Client: How does a nanobody grip a site that combines a strand's polar backbone, greasy helical side chains and scattered acids? My target is an HTH iclR-type domain-containing protein from candidate division MSBL1.

Target sequence: MDKVIDEVLGPLADDYSIRILAATRDDGKTVRKLSRELDIPIATCYRRVKELVDANLLEVVDKKLTQEGKRATVLRTNVSFLQVSFEFEDRELKISIEPSEE

Starting nanobody: QVQLQESGGGLVQSGGSLRLSCAASRNSIILNEMGWYRQAPGNQRELVASITLGGIIEYVDSVKGRFTISRDIAENTVYLQMNSLNPEDTAVYYCKGVKKYGFISIIYWGKGTQVTVSS

Here is the predicted structure of the unmutated complex.
């Protein structure tokens, strides 16, 4: 299976990845905020975010200073529409991807 | 995954010409089909022109003889030469790309580029 297919289908089969994409559709969020809001272990959340960024489904939109003076990345979904459909009679799987408008 | 970036839109007088370009990211992934769709306000997105990797070309009837689609496979880029433009061609033009893996198709869309033809 081509790497491109895995990059789309992998996240769609992963509960944490789906929740991260949904939670970052409207507003950008840091990994720590995502971990807290979605109840995802912080180490796991960092790993999923990296995978989503590498797959171009999530993007860095800002960097914020923490209370400790470090920079935290702010992440937002860069896809407005992602649809997977399987037509049993036609034996065809379609994946449609539309970019974020902003 | 692949991202499509359109360019070349703008404002042009009736009878004028524009050339649209759409570059696909990840040049190592050759798309099986690329094409152009357009959407005017209040209408559904419609096919304008498409070209397959094998060189099969389709045009909507209203643009035949005026528009020419072409593709640079090495640059993973599709072009639309638009001649003899008229106000009815005014729309947002979207690039579409399709990658096929046997029975699986991945369909990519660009953000669109505005084409406005003044009288």
């Amino acid at each position: 299976m081509d790497k491109v297919i895995d990059e789309v289908l992998g996240p769609l089969a992963d509960d944490y990845s789906i929740r991260i994409l949904a939670a970052t559709r409207d507003d950008g969020k840091t990994v720590r905020k995502l971990s807290r809001e979605l109840d995802i272990p912080i180490a796991t959340c960092y790993r999923r975010v990296k995978e989503l960024v590498d797959a171009n489904l999530l993007e860095v939109v800002d960097k914020k200073l923490t209370q400790e003076g470090k920079r935290a990345t702010v992440l937002r979904t860069n896809v407005s529409f992602l649809q997977v459909s399987f037509e049993f009679e036609d034996r065809e799987l379609k994946i449609s991807i539309e970019p974020s408008e902003e | 995954q692949v991202q499509l970036q359109e360019s070349g839109g703008g404002l042009v007088q009736s009878g004028g010409s524009l050339r649209l370009s759409c570059a696909a990211s990840r040049n190592s992934i050759i798309l099986n089909e690329m094409g152009w769709y357009r959407q005017a306000p209040g209408n559904q997105r419609e096919l304008v022109a498409s070209i397959t990797l094998g060189g099969i070309i389709e045009y909507v009837d209203s643009v035949k003889g005026r528009f020419t689609i072409s593709r640079d496979i090495a640059e993973n880029t599709v072009y639309l030469q638009m001649n003899s433009l008229n106000p009815e061609d005014t729309a947002v033009y979207y690039c579409k790309g399709v990658k096929k893996y046997g029975f699986i198709s991945i369909i990519y869309w660009g953000k669109g580029t505005q084409v406005t033809v003044s009288s």

Consultant: It has to supply hydrogen-bond partners while covering nonpolar surface. In the starting model, CDR3 and the adjoining framework pair backbone to backbone with target L93, I95 and I97. Binder side chains lie against the target helix at V4, I5 and V8, and binder R26 forms a salt bridge with target E7. Numbering is sequential along each chain, with no antibody scheme. Every structure, gain, loss and neutral result here is a computed estimate rather than a measurement.

Client: What does the binder swap K99Y do?

Consultant: It brings a large predicted gain and becomes the incumbent, the design that further swaps build on. The lysine in CDR3 has no stable partner. Tyrosine rests against target D2, V4 and I5 and hydrogen-bonds to D2. Its ring probably covers the nonpolar patch while its hydroxyl suits the neighboring acid.

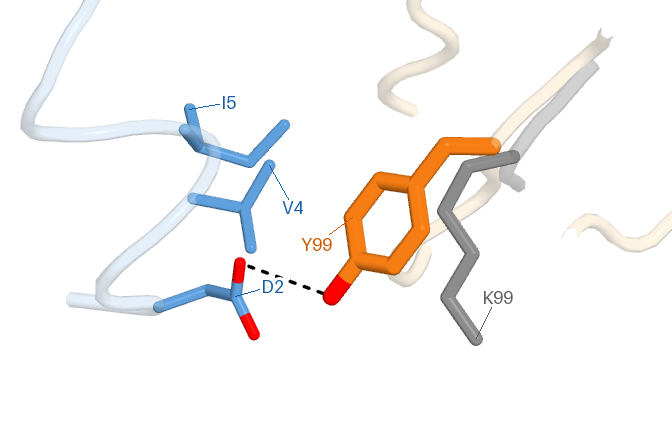
K99Y beside target D2, V4 and I5, with the old side chain gray, the new one orange and target residues blue. These views use one predicted model apiece and draw its polar contacts as dashes; only those that persist from model to model count as bonds in the text.

Client: What about I30R, in CDR1?

Consultant: The predicted effect is neutral, so the incumbent stays. Neither isoleucine nor arginine keeps contact with the target, which may be why adding a charge matters so little.

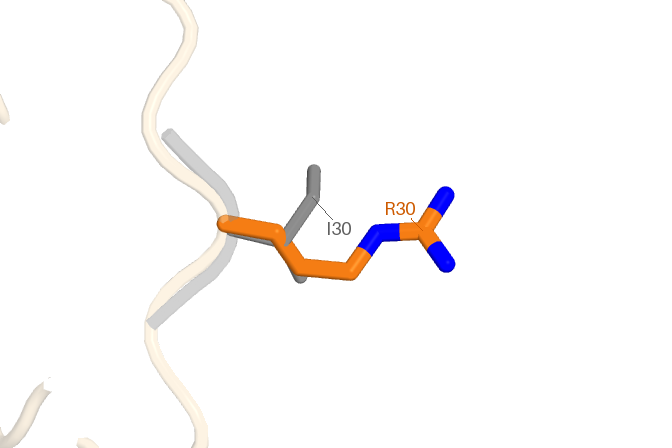
I30R, with no target residue near enough to draw.

Client: And I104V, in CDR3?

Consultant: Predicted binding is essentially unchanged, and I104 remains. Valine is one carbon smaller but still reaches target I5 and L93, so that carbon appears dispensable.

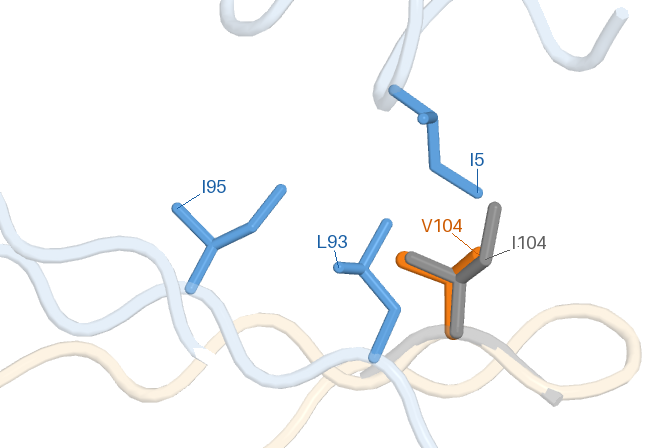
I104V with target I5, L93 and I95.

Client: How does S105R fare next door?

Consultant: The calculation is indifferent, and serine is kept. Arginine replaces serine's hydrogen bond to target E92 with a salt bridge and packing, while the backbone pairing persists. Binder I107 picks up target K94, but binder I106 loses target V4. An exposed salt bridge often earns little, because both charges are already well served by water.

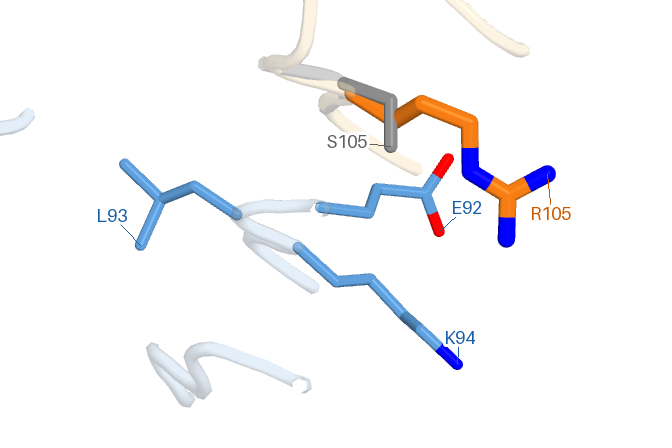
S105R with target E92, L93 and K94.

Client: What happens with I106F?

Consultant: It is predicted to diminish binding and is dropped. In CDR3, isoleucine spans the target's helix and strand, touching V4, I5, I95 and I97. Phenylalanine reaches V8 but gives up I97, and binder Y99 loses target I5. The ring may be too bulky to fit without disturbing its neighbors.

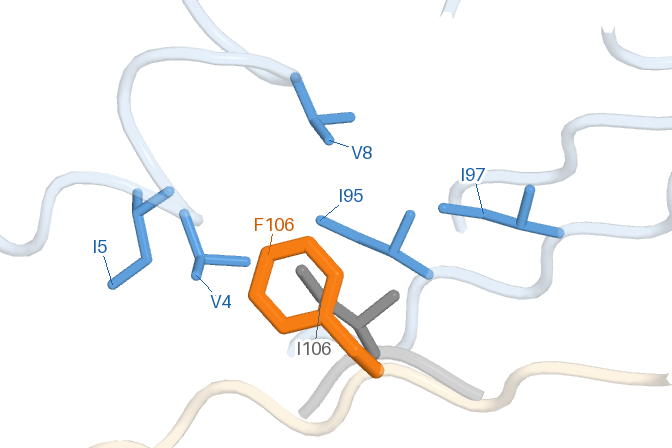
I106F among target V4, I5, V8, I95 and I97.

Client: How does the round with I107H go?

Consultant: The predicted effect is positive, making K99Y+I107H the incumbent. This CDR3 position keeps its backbone hydrogen bonds to target I95 and I97, and histidine adds packing against K94. A polar ring may suit this face of the strand. Contact alone is an incomplete explanation, since isoleucine also reaches K94 in the neutral S105R variant.

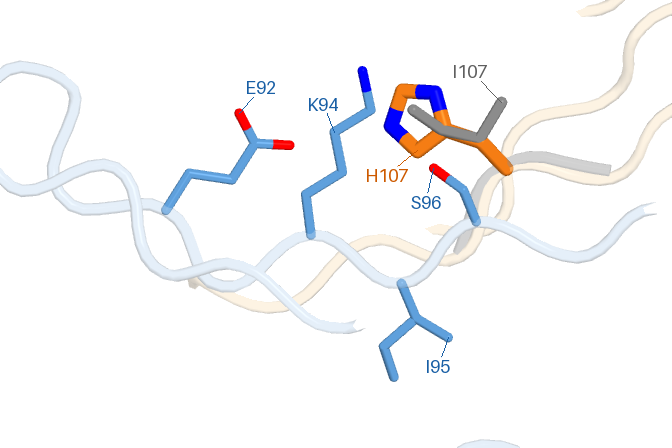
I107H with target E92, K94, I95 and S96.

Client: What comes of Y99F+I106V?

Consultant: A predicted loss, so neither is adopted. Phenylalanine keeps target V4 and I5 but, lacking the hydroxyl, loses D2. Valine holds the target strand at I95 and I97 but no longer reaches the helix. Binder Q1 also loses its hydrogen bond to target E7. Either swap could be responsible, and this round cannot separate them.

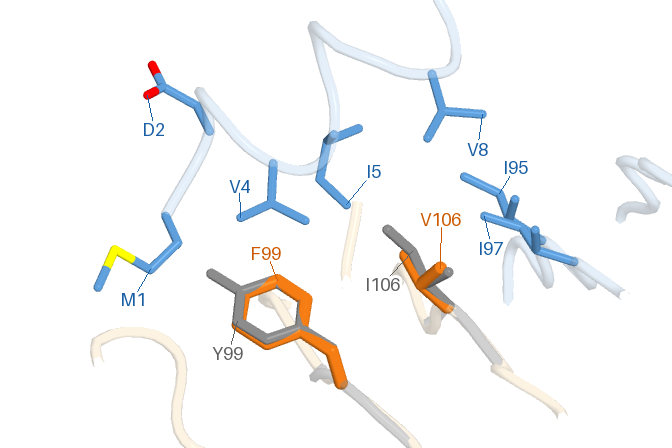
Y99F+I106V with target residues including D2, V4, I5, I95 and I97.

Client: And Y99I+S105W?

Consultant: That pair is predicted to destabilize the complex greatly, and the incumbent stands. Isoleucine keeps none of tyrosine's contacts with target D2, V4 and I5. Tryptophan preserves serine's hydrogen bonding and adds packing on target E92, while contacts around binder Q1 rearrange. The missing tyrosine is the likelier cause, although neither swap is tested alone.

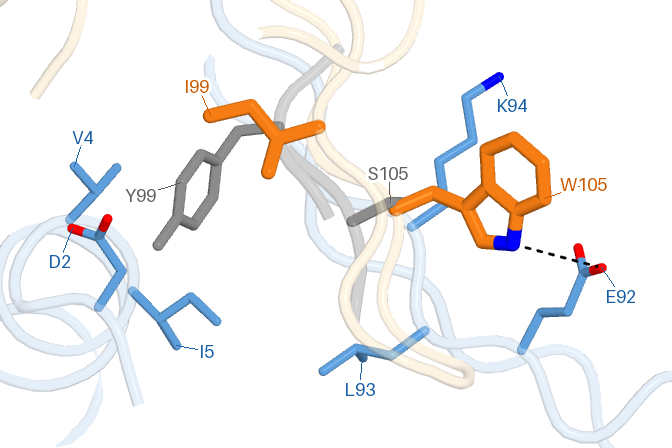
Y99I+S105W with target D2, V4, I5, E92, L93 and K94.

Client: What is the verdict on I29L+F103M?

Consultant: No appreciable change is predicted, and both are left behind. In CDR1, leucine touches target V4 just as isoleucine does. In CDR3, methionine retains the backbone bond to target L93 and adds contact with R91, without evident benefit to the pair.

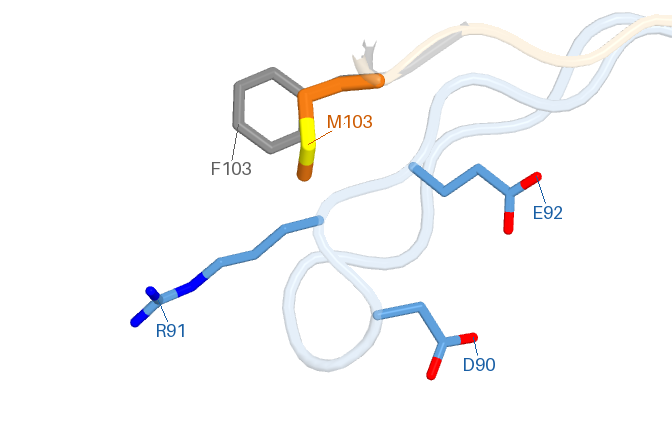
F103M with target D90, R91 and E92.

Client: How about I104R?

Consultant: It comes out level in the calculation, leaving the incumbent in place. Arginine lies against target I5 and L93, as isoleucine does. Presumably its hydrocarbon stem supplies the packing while the charged tip stays in water.

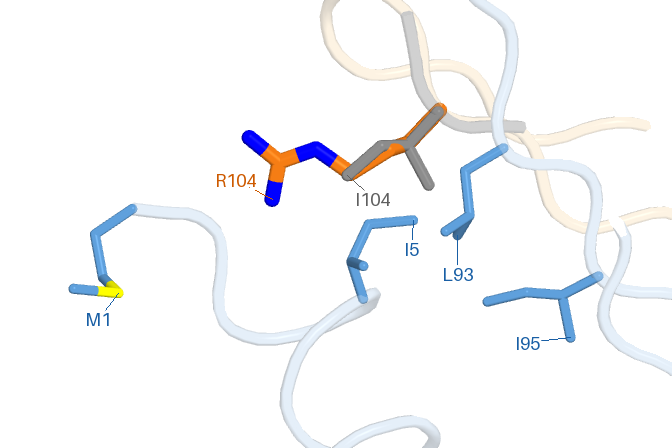
I104R with target M1, I5, L93 and I95.

Client: What does S28N do?

Consultant: Its predicted effect is negligible, so serine stays. This CDR1 position makes no lasting contact with the target with either small polar residue.

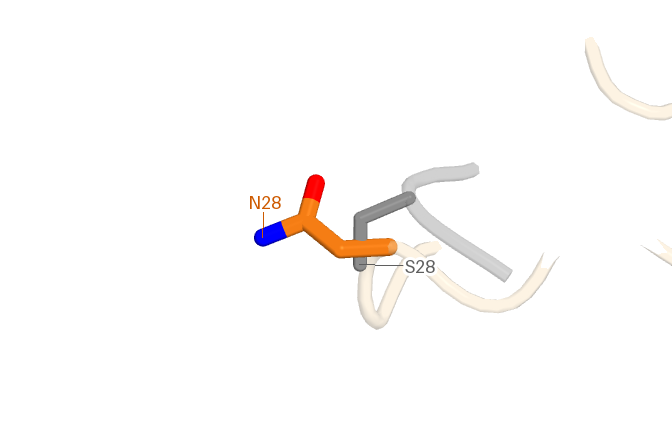
S28N, with no target residue close enough to show.

Client: And F103K+I104R?

Consultant: Together they are predicted to boost binding, and both join the incumbent. Where phenylalanine offers only a backbone bond to target L93, lysine also hydrogen-bonds to the backbone of D90 and lies along R91 and E92. Binder R104 keeps target I5 and L93. Meanwhile, binder Y101 loses target I5, and binder S105 loses its hydrogen bond to target E92.

Since I104R alone is neutral on the same incumbent, lysine probably drives the gain, though the two may cooperate. A polar side chain plausibly suits this charged stretch of the target better than a phenyl ring.

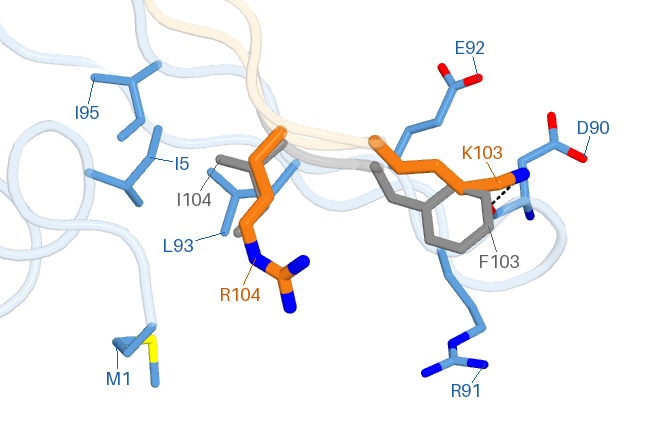
F103K+I104R with target residues including I5, D90, R91, E92 and L93.

Client: Where does I106N come out?

Consultant: It is strongly disfavored by the calculation and is discarded. Isoleucine sits among target V4, I5, I95 and I97, whereas the asparagine variant cannot be placed reliably, so its contacts are unknown. A reasonable inference is that an amide pays heavily to leave water for such greasy surroundings.

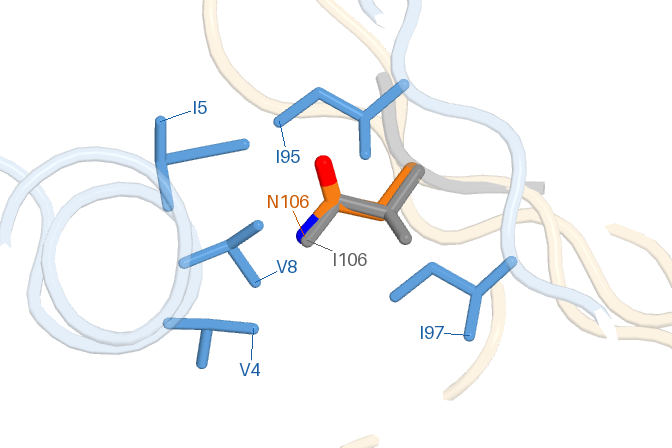
I106N laid onto the earlier design's pose, with target V4, I5, V8, I95 and I97.

Client: What about R26H, in CDR1?

Consultant: Predicted binding holds steady, and arginine is retained. It has a salt bridge to target E7 and a hydrogen bond to the backbone of A55, while histidine only grazes target N56. The contacts would suggest a loss, so they do not explain this result.

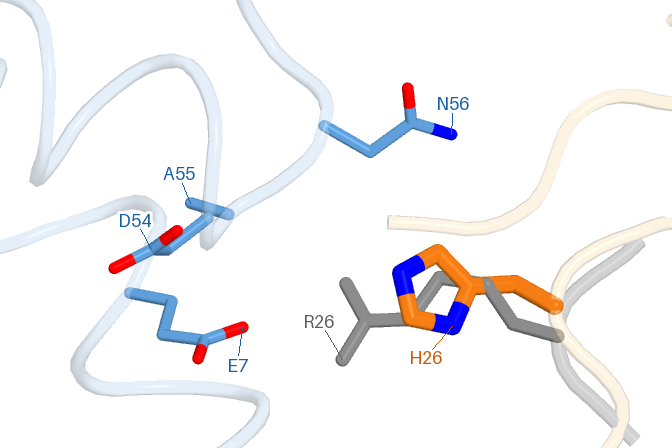
R26H with target E7, D54, A55 and N56.

Client: How does I106L do?

Consultant: The predicted effect is negative, so isoleucine stays. Like phenylalanine, leucine gains target V8 and loses I97. Farther away, binder Q1 loses hydrogen bonds to target V4 and E7, and binder R26 loses its salt bridge. Leucine and isoleucine are the same size, which suggests that the position of the branch matters here.

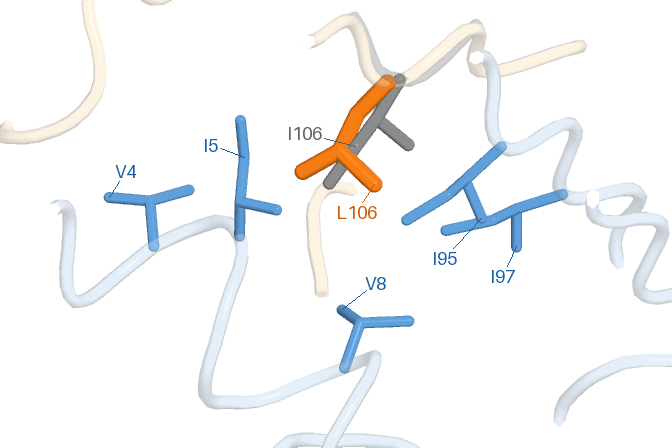
I106L among target V4, I5, V8, I95 and I97.

Client: What follows from Y99W?

Consultant: It is predicted to destabilize the complex, and tyrosine is kept. Tryptophan still covers target V4 and I5 but loses both the packing and the hydrogen bond at D2. Phenylalanine shows the same pattern, so an aromatic ring seems to do only part of tyrosine's job.

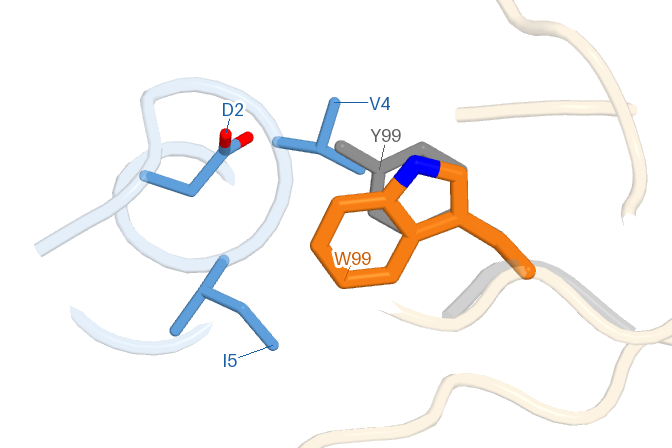
Y99W with target D2, V4 and I5.

Client: And K103H?

Consultant: The calculation gives roughly a tie, so lysine remains. Histidine gives up target D90 and R91, but hydrogen-bonds to E92 while keeping the E92 packing and the L93 backbone bond. Lysine's particular bond to D90 therefore looks replaceable. Both side chains can donate a hydrogen bond, which phenylalanine and methionine cannot.

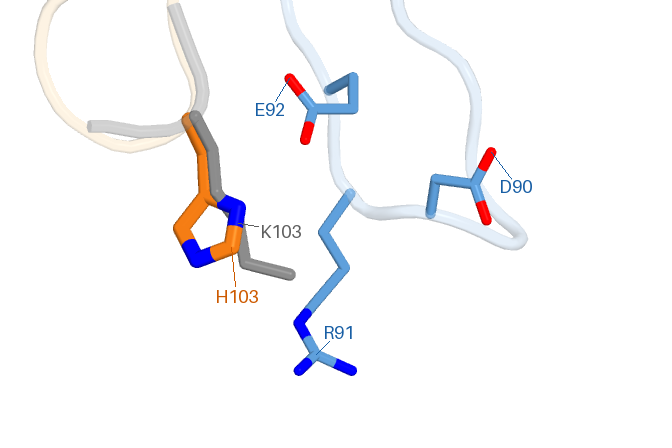
K103H with target D90, R91 and E92.

Client: Which design is best overall?

Consultant: The one carrying K99Y+F103K+I104R+I107H, all in CDR3. It shows a large predicted gain over the start, and its interface is modelled with confidence.

Final sequence: QVQLQESGGGLVQSGGSLRLSCAASRNSIILNEMGWYRQAPGNQRELVASITLGGIIEYVDSVKGRFTISRDIAENTVYLQMNSLNPEDTAVYYCKGVYKYGKRSIHYWGKGTQVTVSS

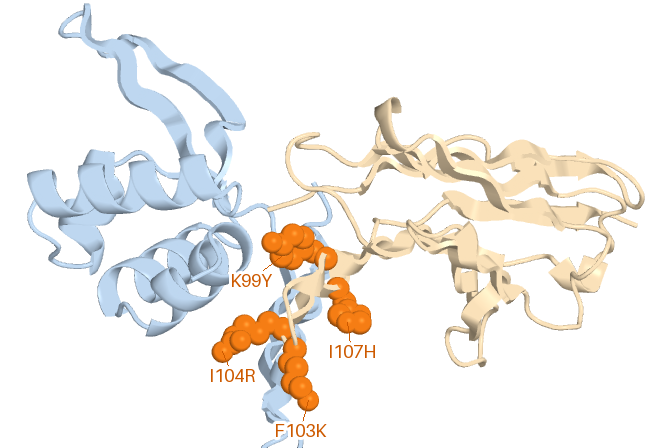
The final complex, with the target pale blue, the binder pale orange and side chains that differ from the start as orange spheres.

Client: So what does this target want from a binder?

Consultant: The predictions favor a binder strand paired with target L93, I95 and I97 through the backbone of binder positions 103, 105, 107 and 109. On that foundation, two binder side chains stand out. Position 99 favors tyrosine, which covers target V4 and I5 while hydrogen-bonding to D2. Position 106 favors isoleucine, which bridges the target's helix and strand.

Toward the target's charged stretch, the predictions lean to polar residues: lysine or histidine at binder 103, and histidine at 107. Binder 104 accepts isoleucine, valine or arginine, all able to lay hydrocarbon against target I5 and L93. The CDR1 swaps tried make little predicted difference.

Avoid a polar, bulkier or differently branched residue at binder 106, and replacements at 99 that abandon target D2. Be wary, too, of judging a design by its salt bridges: neither adding one at binder 105 nor removing one through R26H appreciably shifts predicted binding.